Scientist: The site on this YabP/YqfC family sporulation protein from Alicyclobacillus mixes greasy side chains, acidic ones and a strand edge with backbone groups to satisfy. How does a 67-residue minibinder accommodate them all?

The target is: MRKLRKAWKRRASEWLSLPPATVAGVARVLIVADEQVVMENIVGLERVDESEIVVDIGRAHVRLAGEGFEVTLAVSGEIHVRGRVHHIEFIRRRGNER

The starting binder is: EEEEAARELVRVLERLGFRVEARFRLSPRSALRFILRFWKLAQAVGASDYELQYFPNTGEVEVEVER

This is the structural model for those sequences.
Amino acid sequence: MRKLRKAWKRRASEWLSLPPATVAGVARVLIVADEQVVMENIVGLERVDESEIVVDIGRAHVRLAGEGFEVTLAVSGEIHVRGRVHHIEFIRRRGNER
Amino acid sequence: EEEEAARELVRVLERLGFRVEARFRLSPRSALRFILRFWKLAQAVGASDYELQYFPNTGEVEVEVER
């Protein structure tokens, strides 16, 4: 089923619905209230649990802490999370280029 | 359990030929674990055209992979 692969993400995201500067391969985190988080252009998943989700976005990790997390959609480079979000933290790997 | 480790990560991507279409009934916790493991496997083998959906109402995880 190819309907769930949104072509806009490959090309159109540059201007159709998102500012061009923010879509230059940079991870994007969309937060809907404290109930849903959509993360795009992620590099990988480090940890996925009911109370904690850690995602690699390249230069940093994004850590979600909360309760009742569920991942409702996952494709290459994108996940949709539902649950109750208590804390979102950006954790730089290292200041040096290693 | 957990549908046999989600049918051995869908039989290791159906013997490396992909074309995975599968559906499992997993508890919420098992679904999270499966999604993480599947994601990592897909990246390791270079599969970039895949989709996982979890339907909380029924507890089903739906997986589709294309070659």

Colleague: Its first helix lies across target residues including L45, V48 and V71, while its second strand pairs with the backbone of target T72 and A74. The structures and effects on binding are a model's predictions, not measurements. Each variant is compared with the parent sequence, the best so far, and its changes are kept only if it does better.

Scientist: How is predicted binding affected by S48T/Y54R?

Colleague: It isn't, really. Binder loop position 48 grazes target S76 either way. On the pairing strand, R54 keeps tyrosine's backbone hydrogen bond to target T72, while its packing shifts from target E70 to T72.

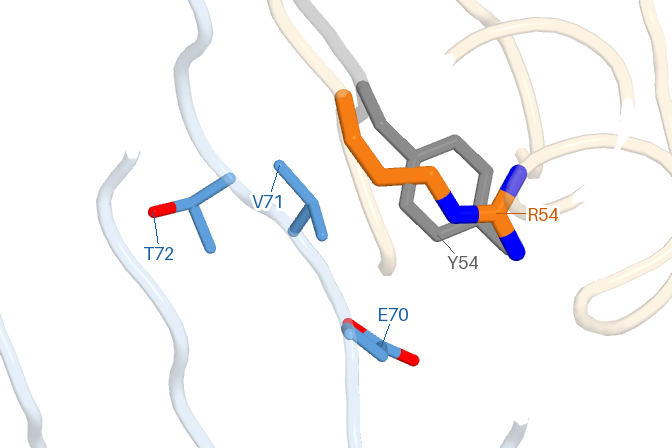
Y54R beside target E70, V71 and T72, with the old side chain gray, the new one orange and target residues blue. These views use one predicted model apiece and draw its polar contacts as dashes; the text goes by what most predictions agree on, which may be fewer bonds.

Scientist: Would Q53I/E66Y likely compromise the binder's hold?

Colleague: Yes, the modelled hold weakens. I53 on the pairing strand rests against target L73 as glutamine did, and Y66, in a loop, only brushes target R5. These contacts don't explain the loss.

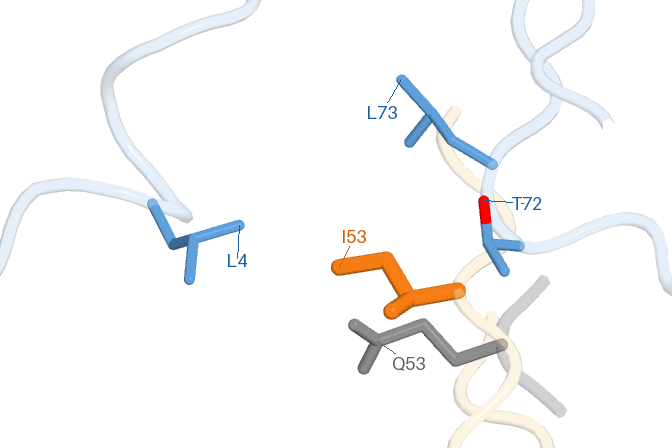
Q53I with target L4, T72 and L73.

Scientist: Is L32N/Y50F likely to be harmful?

Colleague: No, likely beneficial, and this becomes the parent sequence. In the binder's helix, L32 lay against target V48, D49, E50, E70 and V71. N32 keeps V48 and hydrogen-bonds to the backbone of target F69 and V71, so an amide may suit this partly polar spot. F50, on the pairing strand, retains tyrosine's contacts with target V75 and S76. Binder P28 also gains target E70, and binder L36 gains target E46 and R47. Neither change can take sole credit.

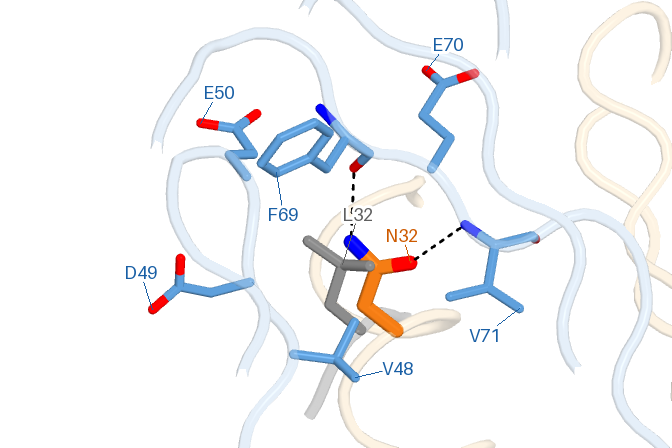
L32N among target V48, D49, E50, F69, E70 and V71.

Scientist: In which direction does W39Y/F50H push predicted binding?

Colleague: Sharply downward. The helix's W39 spreads over a broad patch including target I42, L45, A74 and I79. Y39 loses both isoleucines, though it hydrogen-bonds to the backbone of target V75, G77 and E78. H50 gives up target V75 and forms a backbone bond with target S76. Perhaps the new polar bonds don't repay the cost of shedding water and losing greasy contact.

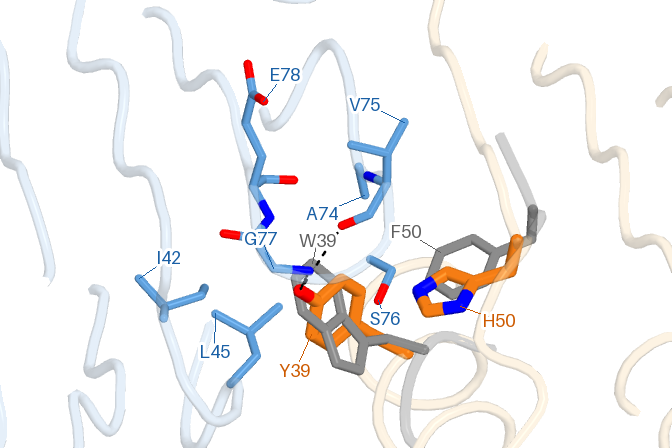
W39Y/F50H with target I42, L45 and A74 through E78.

Scientist: How does E62W/E64Y look for binding?

Colleague: Unremarkable, with predicted binding about unchanged. Both sit on the binder's third strand, where E64 only skimmed target M1 and R2, and neither new ring finds a lasting partner. Binder R29 loses its salt bridge to target E50 at no evident cost.

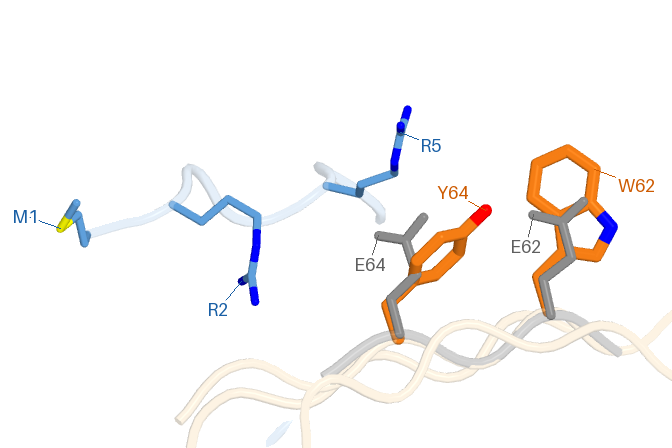
E62W/E64Y with target M1, R2 and R5.

Scientist: Would Y54W disrupt binding in the model?

Colleague: Yes, predicted binding falls. W54 keeps the backbone bond to target T72 and adds packing against target E70 and T72, but binder P56 loses touch with T72. The bulkier ring may displace the neighboring loop.

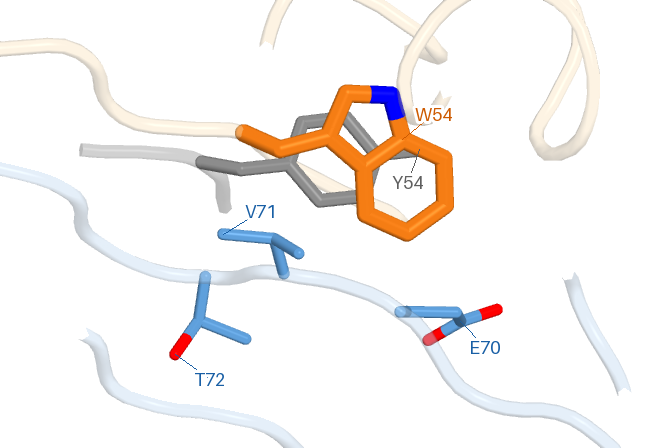
Y54W beside target E70, V71 and T72.

Scientist: How is predicted binding affected by L36R/S48Y?

Colleague: Negatively. L36, in the helix, covers target L45, E46 and R47. Arginine hydrogen-bonds to the backbone of E46 and reaches target V48, but leaves L45. Y48 still only grazes target S76, and binder P56 loses target R82. Uncovering L45 is a plausible cause, though the changes come together.

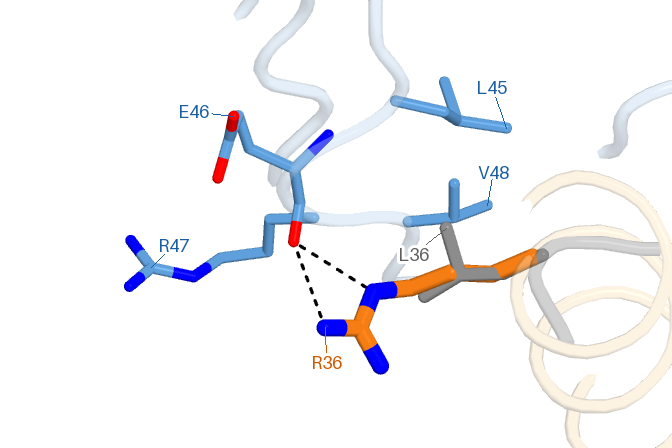
L36R with target L45, E46, R47 and V48.

Scientist: Would L36K alone likely compromise the hold?

Colleague: Yes, the predicted loss is large. Lysine touches target R47 and V48, abandoning L45 and E46. Both basic replacements thus leave a hydrophobic partner and put positive charge near a target arginine, which suggests why leucine fits better.

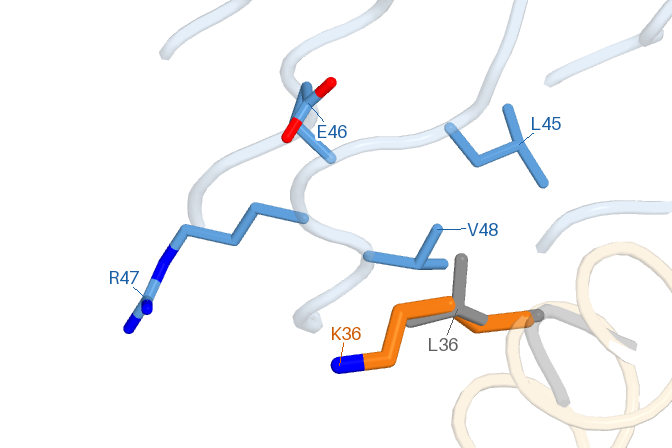
L36K with target L45, E46, R47 and V48.

Scientist: Is R29P/L52M likely to be harmful?

Colleague: No, likely neutral. Proline near the start of the binder's helix removes the salt bridge to target E50, which again seems dispensable. On the pairing strand, M52 reproduces leucine's backbone bond and side-chain contact with target A74.

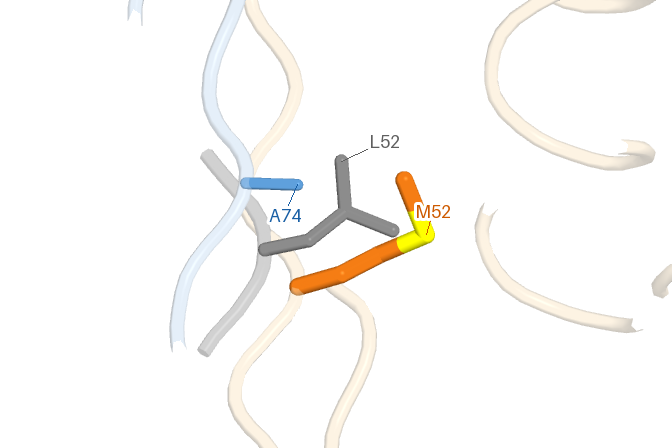
L52M beside target A74.

Scientist: In which direction does E62I push predicted binding?

Colleague: Nowhere; it stays about put. Neither side chain engages the target steadily, so the added grease has nothing to cover. Binder P56 slips off target R82 without apparent penalty.

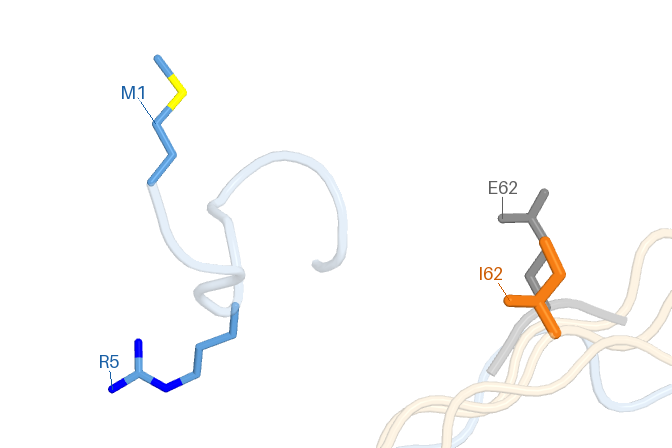
E62I with target M1 and R5.

Scientist: How does I35N/E66G look for binding?

Colleague: Very poor; predicted binding deteriorates greatly, and the model can't place the binder reliably. In the parent sequence, the helix's I35 leans on target V71, and E66 forms a salt bridge with target K6. Asparagine may be too polar for that nonpolar spot, while glycine removes the charge and adds flexibility. Either could be responsible.

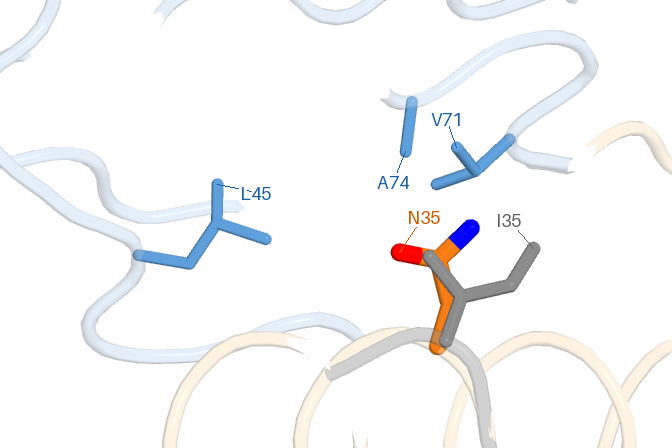
I35N with target L45, V71 and A74.

Scientist: Would L52F disrupt binding in the model?

Colleague: No, it enhances predicted binding and joins the parent sequence. Leucine's side chain reached only target A74, whereas phenylalanine also meets target V71 and L73, with the backbone bond intact. Binder I35 and F50 gain contact with A74 too, although binder E51 loses L73. The ring seems to fill out the hydrophobic cluster between helix and strand.

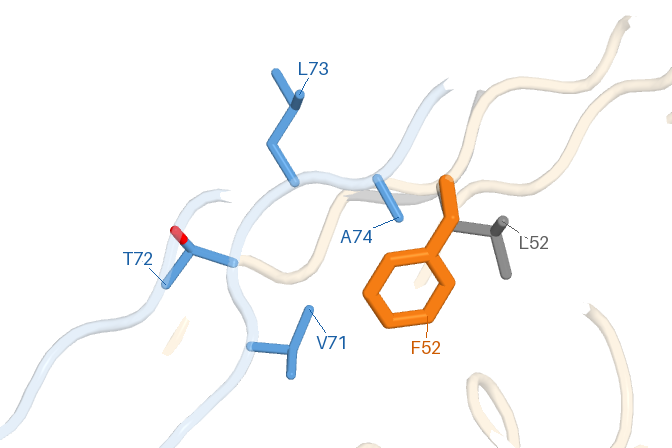
L52F against target V71, T72, L73 and A74.

Scientist: How is predicted binding affected by N32Q/F50R?

Colleague: Very negatively. The longer Q32 keeps the hydrogen bond to target V71 but loses the one to target F69. R50 trades packing against target A74 and V75 for backbone bonds with target S76. Binder P28, R29 and W39 also lose contacts. Amide reach may matter, and position 50 again turns polar in a much poorer variant, but neither effect is isolated.

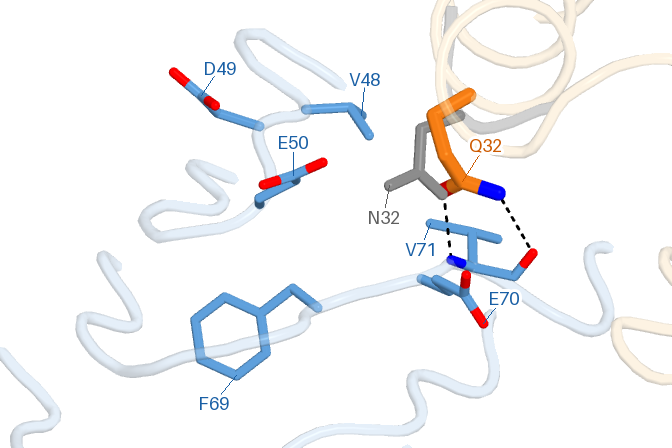
N32Q among target V48, D49, E50, F69, E70 and V71.

Scientist: Would E21N/R29H likely compromise the hold?

Colleague: Unlikely; the hold probably stays the same. Position 21, on the binder's first strand, has no stable target contact either way. H29 merely brushes target E50 where arginine made a salt bridge. Water may compete well for that charge pair, making it cheap to lose.

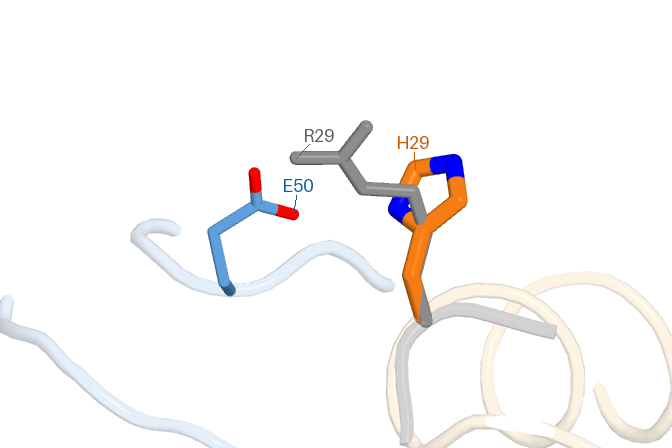
R29H near target E50.

Scientist: Is R23W/Q53W likely to be harmful?

Colleague: Yes, likely harmful. W23, on the first strand, gains contact with target R5 where arginine had no steady partner. In this parent sequence Q53 hydrogen-bonds to target W8, while W53 loses that bond and lies against target W8, K9 and L73. Both variants replacing Q53 fare worse, hinting that glutamine suits the spot, but each carries a second change.

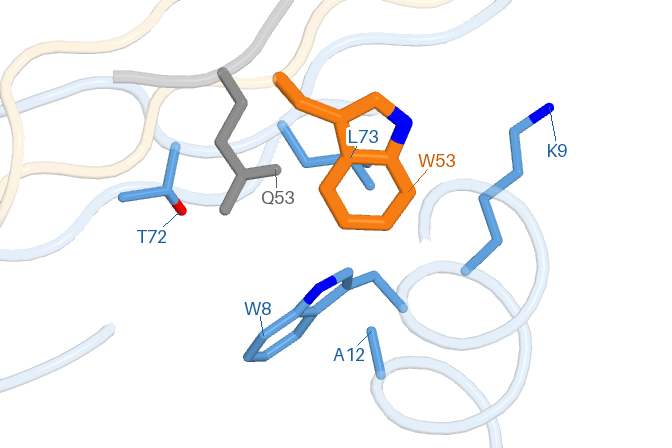
Q53W with target W8, K9, A12, T72 and L73.

Scientist: In which direction does W39V/F52V push predicted binding?

Colleague: Nowhere much. V39 only skims target L45 and A74, surrendering tryptophan's broad patch. V52 keeps the backbone bond to A74 but loses the ring's packing. The contacts don't explain this tolerance, and it cautions against calling either ring essential.

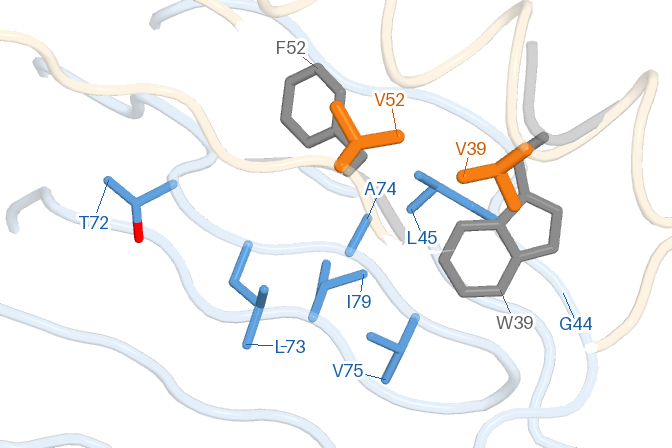
W39V/F52V with target G44, L45, T72 through V75 and I79.

Scientist: How does E21K/E64P look for binding?

Colleague: Very poor; predicted binding drops steeply, with no dependable placement of the binder. Neither glutamate has a steady target contact in the parent sequence. Proline lacks the backbone NH used in strand pairing, so P64 may damage the binder's own sheet, though the charge reversal at 21 could contribute.

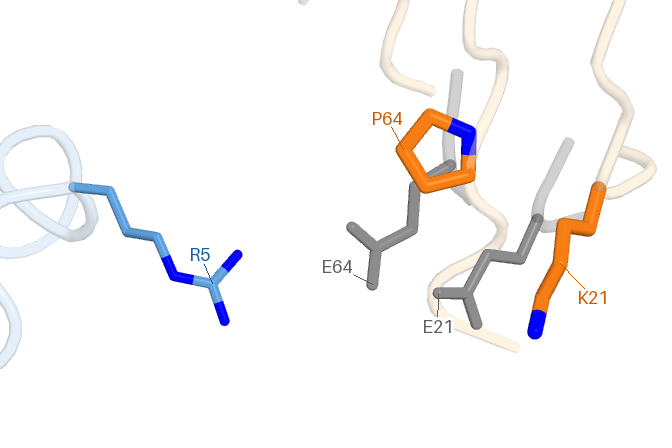
E21K/E64P with target R5.

Scientist: Would E51R/Y54R disrupt binding in the model?

Colleague: No, it enhances predicted binding, and both changes are kept. R51, on the pairing strand, retains glutamate's contact with target V75 but leaves target W8. R54 preserves the backbone bond to target T72 and forms a salt bridge with target E70, which may favor positive charge here. Y54R made no such bridge in the earlier, neutral variant, so its value may depend on E51R or the intervening changes.

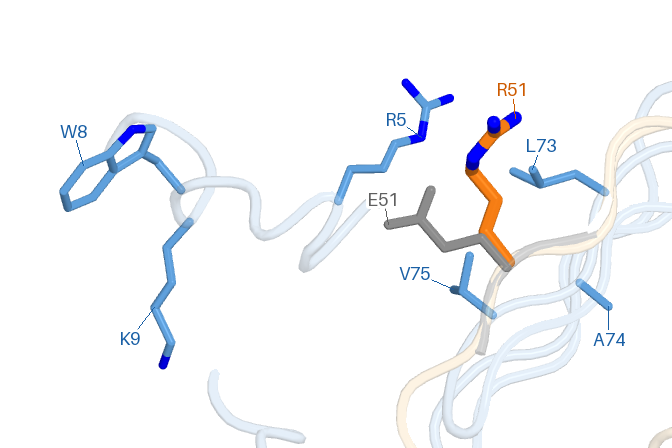
E51R with target R5, W8, K9, L73, A74 and V75.

Scientist: Which design is best overall?

Colleague: That last one, carrying L32N/Y50F/E51R/L52F/Y54R. It is predicted to bind far better than the start, with a confidently modelled interface.

Its sequence is: EEEEAARELVRVLERLGFRVEARFRLSPRSANRFILRFWKLAQAVGASDFRFQRFPNTGEVEVEVER

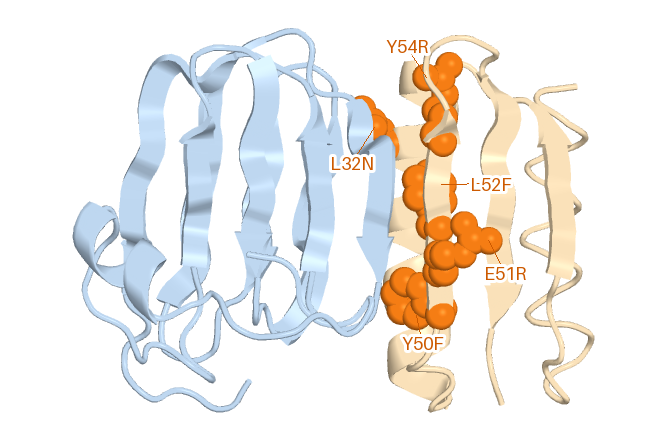
The final complex, with the target pale blue, the binder pale orange and side chains that differ from the start as orange spheres.

Scientist: So what does this target want from a binder?

Colleague: The predictions favor a strand paired with target T72 and A74 through the backbone of binder positions 54 and 52, beside a helix covering the hydrophobic patch. The clearest single-change evidence supports phenylalanine at 52 and leucine at 36. Paired changes point to isoleucine at 35, phenylalanine at 50, glutamine at 53, a short amide at 32 reaching the target's backbone, and arginines at 51 and 54, the latter facing target E70. Tryptophan at 39 covers much surface, though a variant with valine there holds up, and positions 29 and 62 are tolerant.

They disfavor positive charge at 36 and tryptophan at 54 and, less certainly, polar side chains at 35, 39 or 50 and proline in the binder's third strand. Extra bulk or hydrogen bonds alone don't ensure better predicted binding.